The target was a protein of the SRPBCC family from Pseudomonadota, and the sequence used may represent a single domain of it. Its binding site consisted mainly of β-strands and adjoining loops, and the binder was an antibody Fv.

Target sequence: MTIVVTDFIKAPIERVWMIVADFSGLKRWHPEVVQCETVGHGVGALRTVHFRDWWATERLERLDGLEHVIKYTVVECSRVANIGVKGCITLTPLSAESTRIDWVAGLDARSEHAADVNMALKAYYPTRIGHLKAALGLLG

Starting heavy and light chains: VH: EVQLVQSGRGLVRPGGSLRLSCAASGFTFSLTQMSWVRQGPGMGLEWVSTITQLGYMTYYVDSVKGRFTISRDNSKDTLFLHMTSLRAEDTAVYYCAKHGTGPDSESSLDSWGQGTLVTVSS VL: DIVMTQSPSTLSASVGDRVTITCRASQSIYDLLAWYQQKPGKAPKLLMYKASNLHTGVPSRFSGSGSGTEFTLTISSLQTDDFATYYCQKYYLNKFTFGPGTKVEIK

Computed backbone of the complex, before any changes:
Amino acid sequence: MTIVVTDFIKAPIERVWMIVADFSGLKRWHPEVVQCETVGHGVGALRTVHFRDWWATERLERLDGLEHVIKYTVVECSRVANIGVKGCITLTPLSAESTRIDWVAGLDARSEHAADVNMALKAYYPTRIGHLKAALGLLG
Amino acid sequence: EVQLVQSGRGLVRPGGSLRLSCAASGFTFSLTQMSWVRQGPGMGLEWVSTITQLGYMTYYVDSVKGRFTISRDNSKDTLFLHMTSLRAEDTAVYYCAKHGTGPDSESSLDSWGQGTLVTVSS
Amino acid sequence: DIVMTQSPSTLSASVGDRVTITCRASQSIYDLLAWYQQKPGKAPKLLMYKASNLHTGVPSRFSGSGSGTEFTLTISSLQTDDFATYYCQKYYLNKFTFGPGTKVEIK
């Protein structure tokens, strides 16, 4: 029961990609992130993202600058129900000055937690795209 | 029933090394963060180290960084603390403890081992 | 680094008394505070987590309150089993710090 969040960003795809692809730089644009720790570089790298009262460690599974695709897996989490969440962000150019973002994520449907976790992700990800737009100077 | 059974006592000279172990049962060890906490004679509690579920991340109190290594073997449900370059101030009872696994409880240590006395003296 | 303090350091009380222990953090830790009870020669036991949540199996005479920098543990009617040392503990970025402890003794 994977969720999909789609949005449209008034910025060139390479500007959007510079932010999205920066695996270690999440704290610079995500206001809820208190700390981001990174181990390694490229595919197989880990980032531990700390929020006020929870954290997740994500492994980079794919970083494709030609197709503008980034994939990750939650491999550790303080909220154990979230372990195994996979995410994929794909950017598509709509014009020289606009980009489509598709965020596909969730737990495998066989997980007993999938319905609740996936519903929470669907409710949350539009806000996270809003943070991305703010980092690009588009909200305001 | 959660159980954390720790290895026996250690007596070591300054500069020596020692490895503590903590055998876990009654919970899913590989989904649970683990910590070491120590208590010197007549002293309060001092957190020493934490290891995440699969060991991707480890954290230490500054006074033991570079000397102590926390590790885990999830195939044997066992936690370890490898201590080197031991000093007199490392003399303490060392407890292993498990973190809570609920959404509000991972910030606390809800089960503790019986303690292992480590004495560092000449 | 966040410094944790507790007051009082020692408290004398009688069975039936209402006892209050205070824990202070040098900067905000939100509600990320736990309380532990320890008796001599024994491992600590968790009492409260996230400031005000009672751990499973802990008697309801124990309660916790506070947020930010100031927290209290209250025992509404002290029992003989409650003579012990009490520690607060902050949790922040996967690191713990304990307070220095408050010893509750028989008057």

Residues are numbered sequentially along each chain, not by an antibody convention. All structures and binding outcomes described here were predicted, and none was measured.

In the starting model, CDR-H2 gathered around target Glu76, which formed hydrogen bonds with heavy Thr52 and with the backbone of heavy Gln53, Leu54 and Gly55. Both antibody chains packed against target Trp55, while light Lys50 formed a salt bridge with target Asp53. Each variant was made from the baseline, meaning the best design at that point, and was compared with it.

The first swap, light Tyr30Phe, altered a CDR-L1 residue that lay against target Arg52. When binding was examined, the prediction was parity with the baseline, and the swap was not kept. Phenylalanine preserved the contact, suggesting that the tyrosine hydroxyl contributed little.

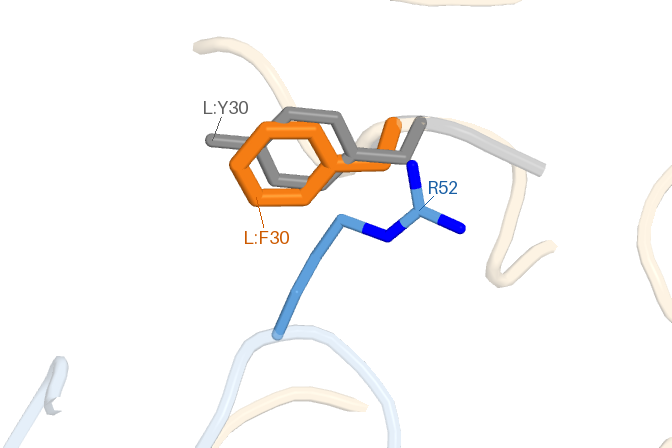
Light Tyr30Phe is shown beside target Arg52, with the old side chain in gray, the new one in orange and the target residue in blue. Only one of the repeated predictions is pictured each time, with dashes for its possible hydrogen bonds; the text follows the consensus of the predictions, so the two can differ.

Heavy Gln33Tyr was tried at a CDR-H1 position that rested on target Trp55. Binding dropped sharply, according to the model. The antibody could no longer be placed reliably, so no new contacts could be read. The rigid aromatic ring may have been too large for the space that glutamine had occupied.

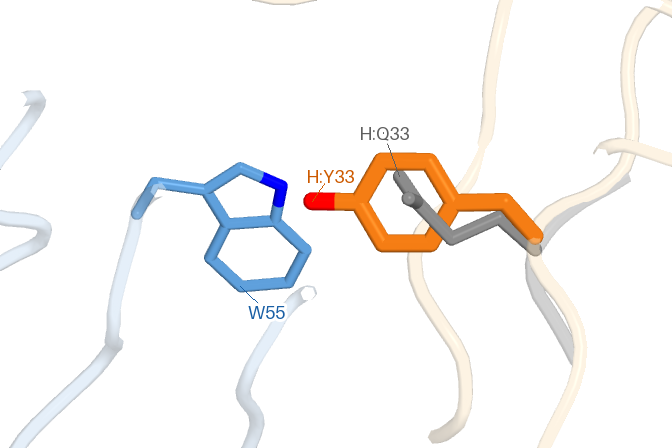
Heavy Gln33Tyr is shown with target Trp55.

Heavy Tyr56Asn replaced a CDR-H2 ring that lay across target Leu46, Val75 and Glu76. Here the computed call was that binding was far down, and no dependable complex emerged. A short, polar amide was probably a poor cover for the nonpolar surface offered by the target's leucine and valine.

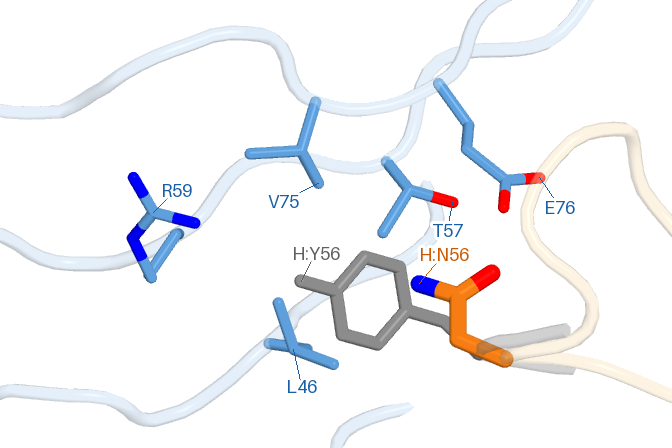
Heavy Tyr56Asn is shown among target Leu46, Thr57, Arg59, Val75 and Glu76.

Heavy Gly55His added a side chain to a CDR-H2 residue whose backbone was hydrogen-bonded to target Glu76. In comparison to the baseline, this variant showed a loss of predicted affinity. The histidine only grazed Glu76, and other contacts disappeared: heavy Gln33 with target Trp55, heavy Met57 with target Glu37, and light Lys50 with target Asp53. Glycine can adopt backbone angles that are costly for other residues, so its replacement may have reshaped the loop and shifted the whole Fv.

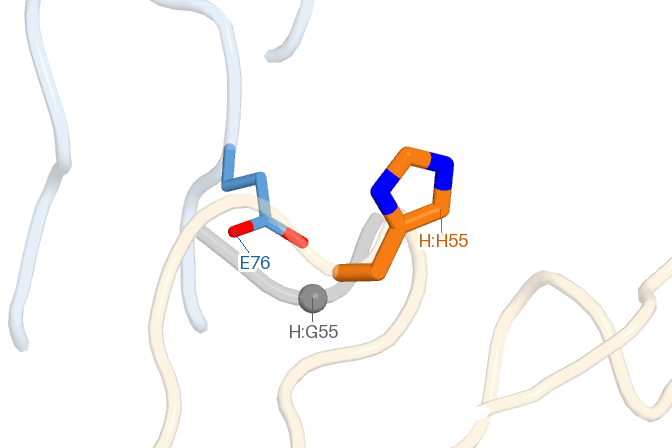
Heavy Gly55His is shown next to target Glu76.

Heavy Tyr56Arg + light Tyr30Met exchanged the tyrosine on target Leu46, Val75 and Glu76 together with the one on target Arg52. After these swaps, the antibody was expected to bind far more loosely. Its position was too uncertain for contacts to be assigned. A charged group on the nonpolar patch was a plausible cause, in keeping with the asparagine result, although the effects of the two swaps could not be separated.

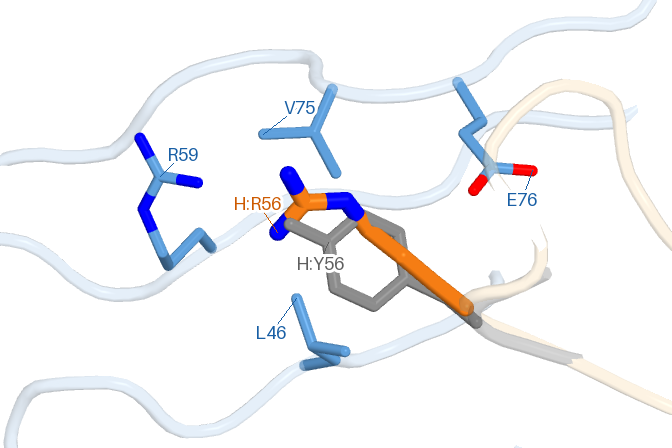
Heavy Tyr56Arg is shown with target Leu46, Arg59, Val75 and Glu76.

Heavy Leu31Tyr + heavy Gly55Glu changed a CDR-H1 leucine that brushed target Val80 and Ile83, along with the glycine bonded to target Glu76. The modelled result was a large loss relative to the baseline. The tyrosine made only marginal contact with Val80, the new glutamate lacked the backbone bond to Glu76, and heavy Met57 came away from target Glu37. Loop strain and repulsion between the two glutamates may both have contributed, but a cost from the tyrosine could not be excluded.

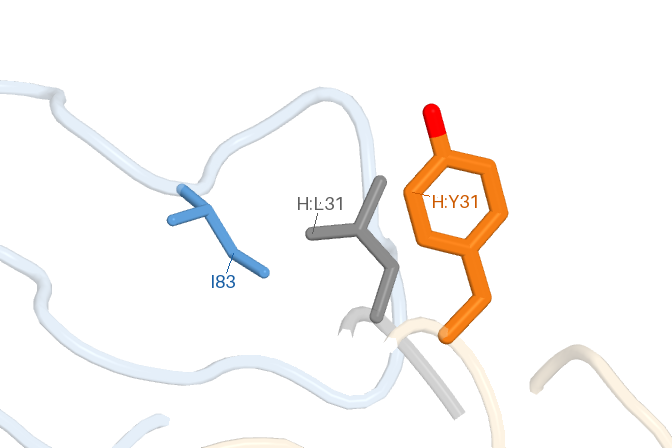
Heavy Leu31Tyr is shown near target Ile83.

Heavy Glu106Asp shortened an acidic CDR-H3 side chain that leaned on target Ser78. Binding held steady in the model, and the baseline was retained. The aspartate scarcely reached Ser78, and heavy Met57 lost its packing against target Glu37, which suggested that neither contact was essential.

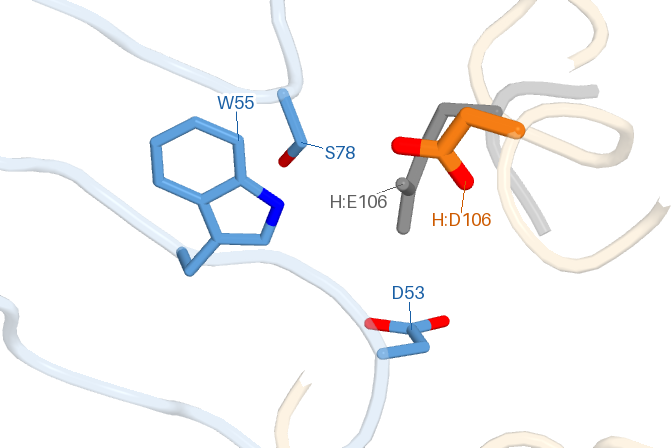
Heavy Glu106Asp is shown with target Asp53, Trp55 and Ser78.

Heavy Thr52Arg + light Tyr30Lys replaced the CDR-H2 threonine that touched target Trp55 and bonded to target Glu76, as well as the tyrosine beside target Arg52. The prediction put binding far down, with no credible bound arrangement. Although arginine can pair with glutamate, it may have been too long for the threonine's niche. The lysine might also have been repelled by target Arg52, and the variant did not distinguish these explanations.

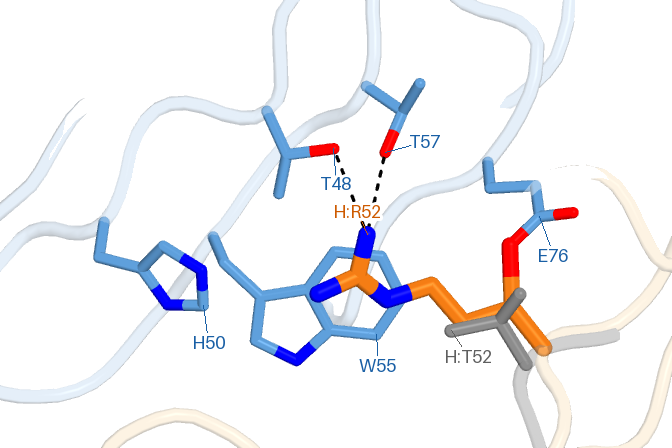
Heavy Thr52Arg is shown among target Thr48, His50, Trp55, Thr57 and Glu76.

Heavy Gly55Met placed a flexible, nonpolar side chain on the glycine whose backbone engaged target Glu76. Against the baseline, the variant showed a large loss of computed affinity, and the model did not settle on a complex. Histidine, glutamate and methionine had now all accompanied losses despite their different chemistry, pointing to a need for glycine's small size or backbone freedom.

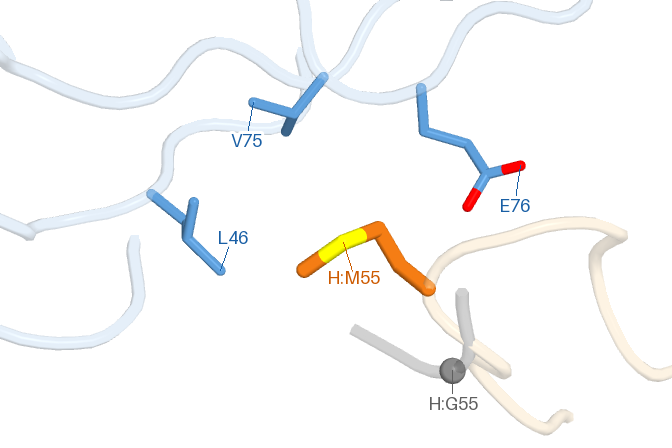
Heavy Gly55Met is shown with target Leu46, Val75 and Glu76.

Light Leu32Gly removed a CDR-L1 side chain that skimmed target Arg52 and Asp53. After this swap, the antibody was predicted to bind much as before, and leucine was retained. Glycine made no lasting contact with the target, and heavy Gln33 no longer rested on target Trp55. The leucine therefore appeared to carry little of the interface.

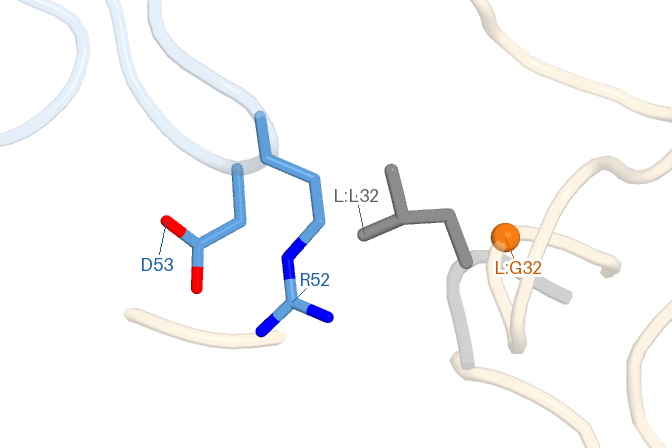
Light Leu32Gly is shown beside target Arg52 and Asp53.

Heavy Thr52Asn + light Tyr30Phe altered the threonine contacting target Trp55 and Glu76 and the tyrosine contacting target Arg52. Examination of this variant gave a large predicted loss, and no trustworthy placement was found. Since light Tyr30Phe alone had been neutral, the asparagine was the likelier cause. Its amide can form hydrogen bonds, but perhaps not with the reach and direction of the threonine hydroxyl.

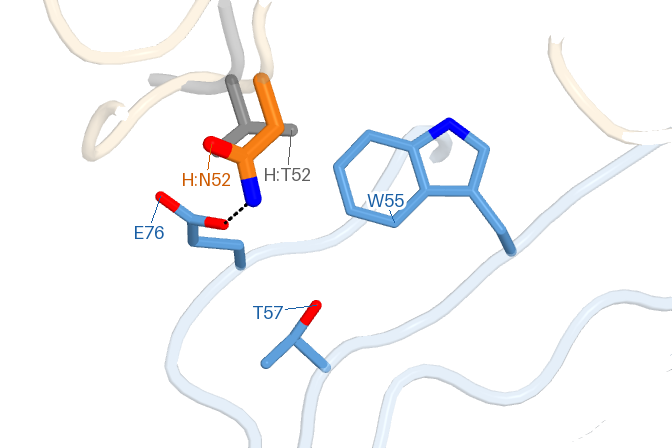
Heavy Thr52Asn is shown with target Trp55, Thr57 and Glu76.

Heavy Thr52Ser was tried next, removing a methyl group from the same residue between target Trp55 and Glu76. Modelled binding stayed level, and the swap was not adopted. Serine kept the hydrogen bond to Glu76 but gave up the packing on Trp55. The backbone bond from heavy Gln53 to Glu76 and the contact of heavy Met57 with target Val39 were also lost. Taken with the arginine and asparagine variants, this suggested that a small side chain bearing a hydroxyl was what mattered.

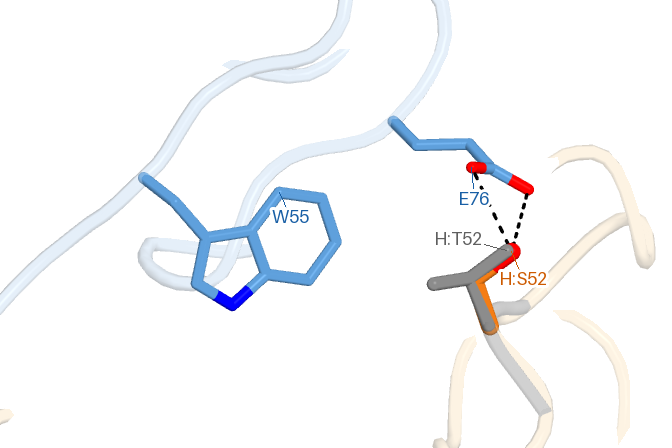
Heavy Thr52Ser is shown with target Trp55 and Glu76.

Heavy Tyr56Leu + heavy Met57Lys changed neighbouring CDR-H2 residues, the first lying on target Leu46, Val75 and Glu76 and the second on target Glu37 and Val39. The computed call was that binding was up, and this variant became the baseline. Leucine packed against Leu46 and Glu76 and added a backbone hydrogen bond to Glu76, while lysine formed a salt bridge with Glu37. Heavy Tyr59 lost its hydrogen bond to Glu37, and light Leu93 left target Gln35. Unlike asparagine or arginine, leucine presumably preserved a nonpolar cover for the patch, and lysine supplied a charge complementary to the target's. Neither swap was tested alone, so the gain could be assigned only to the pair.

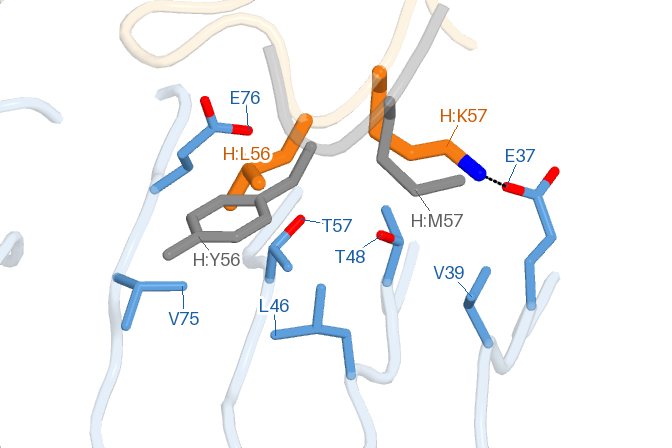
Heavy Tyr56Leu + heavy Met57Lys is shown with target residues including Glu37, Val39, Leu46, Val75 and Glu76.

Light Tyr30Asn put a small amide in place of the ring lying on target Arg52. Compared with the new baseline, the variant showed essentially no change in predicted affinity and was not carried forward. Asparagine formed a hydrogen bond to Arg52, which may have compensated for the lost packing.

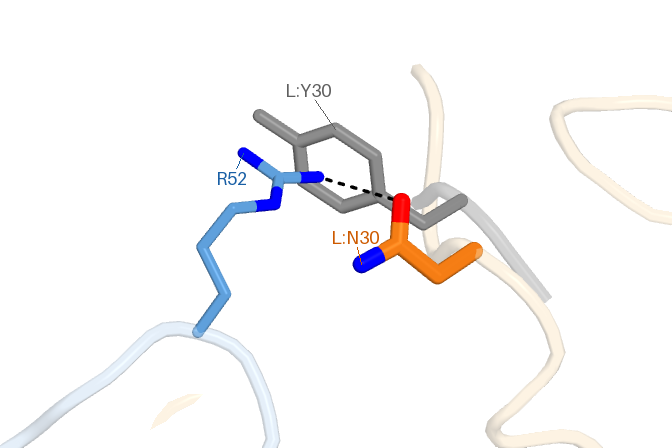
Light Tyr30Asn is shown beside target Arg52.

Light Asn94Ser shortened a CDR-L3 residue that both packed against target Trp55 and hydrogen-bonded to it. After the swap, the antibody was expected to bind about as tightly, and asparagine stayed. Serine made only glancing contact with target His50 and Trp55, implying that the asparagine's interactions brought little net benefit.

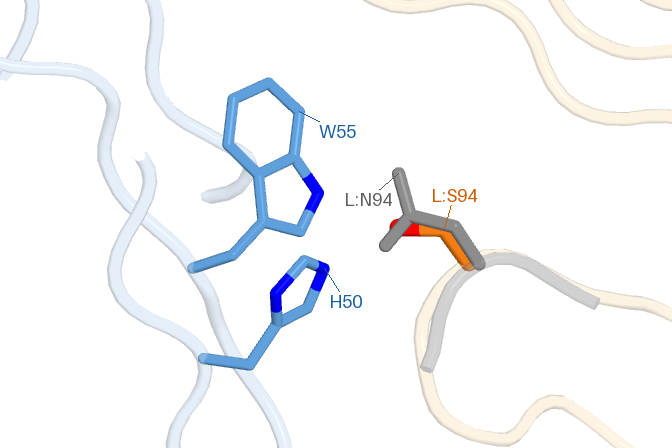
Light Asn94Ser is shown with target His50 and Trp55.

Heavy Ser107His was tried at a CDR-H3 position that had no consistent contact with the target. Binding rose, according to the model, and the swap entered the baseline. Histidine formed a hydrogen bond to the backbone of target Asp53. Its longer side chain probably spanned a gap to this target loop that serine could not cross.

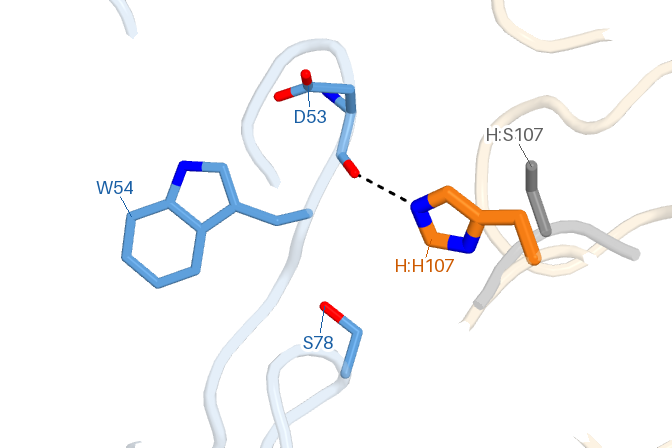
Heavy Ser107His is shown with target Asp53, Trp54 and Ser78.

Heavy Thr32Ser + heavy Leu109Phe changed residues in CDR-H1 and CDR-H3, respectively, neither of which stably touched the target. The predicted result was a gain over the baseline, and both swaps were kept. Neither new residue made stable contact either, so the contacts did not explain the gain. One or both swaps may have adjusted the internal packing that supports the binding loops.

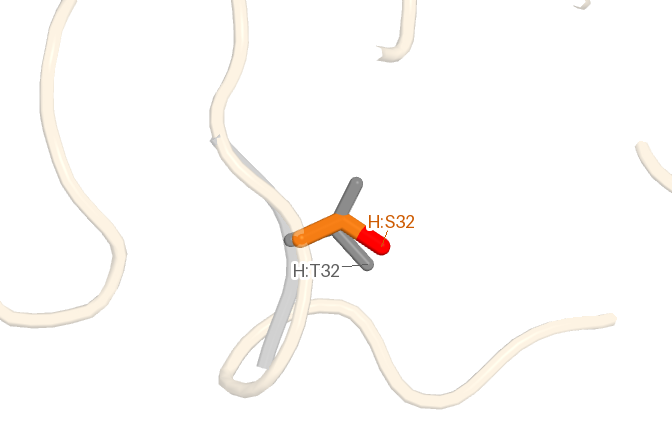
Heavy Thr32Ser is shown, with no target residue near enough to be drawn.

The best design overall thus carried Thr32Ser + Tyr56Leu + Met57Lys + Ser107His + Leu109Phe in the heavy chain, with the light chain unchanged. It was predicted to bind far better than the starting antibody, and its interface was modelled with confidence.

Final heavy and light chains: VH: EVQLVQSGRGLVRPGGSLRLSCAASGFTFSLSQMSWVRQGPGMGLEWVSTITQLGLKTYYVDSVKGRFTISRDNSKDTLFLHMTSLRAEDTAVYYCAKHGTGPDSEHSFDSWGQGTLVTVSS VL: DIVMTQSPSTLSASVGDRVTITCRASQSIYDLLAWYQQKPGKAPKLLMYKASNLHTGVPSRFSGSGSGTEFTLTISSLQTDDFATYYCQKYYLNKFTFGPGTKVEIK

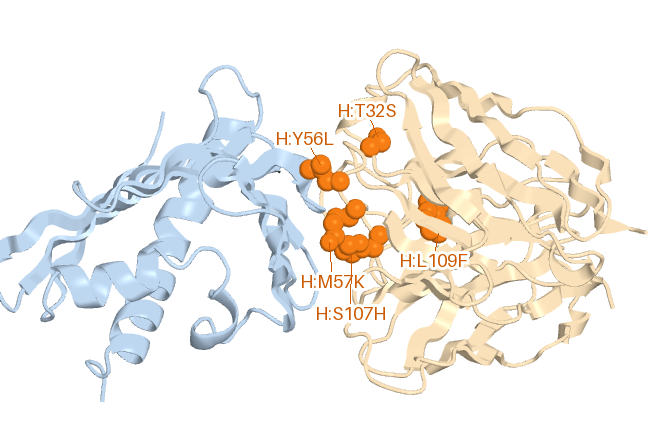
The final complex is shown with the target in pale blue, the antibody in pale orange and the side chains that differ from the start as orange spheres.

Taken together, the predictions favored a binder anchored by CDR-H2 around target Glu76, largely through backbone hydrogen bonds. This arrangement was best served by threonine or serine at heavy 52 and glycine at heavy 55. Heavy 56 suited a hydrophobic side chain against target Leu46, and the best combination paired leucine there with a lysine at heavy 57 facing target Glu37. Histidine at heavy 107 extended the interface to the backbone of target Asp53, while serine at heavy 32 and phenylalanine at heavy 109 were favored as a pair, apparently indirectly. Light 30, 32 and 94 and heavy 106 tolerated the single swaps tried but gained nothing from them. The predictions argued against adding a side chain at heavy 55, enlarging heavy 52, placing a small polar or a charged residue at heavy 56, or introducing tyrosine at heavy 33 beside target Trp55.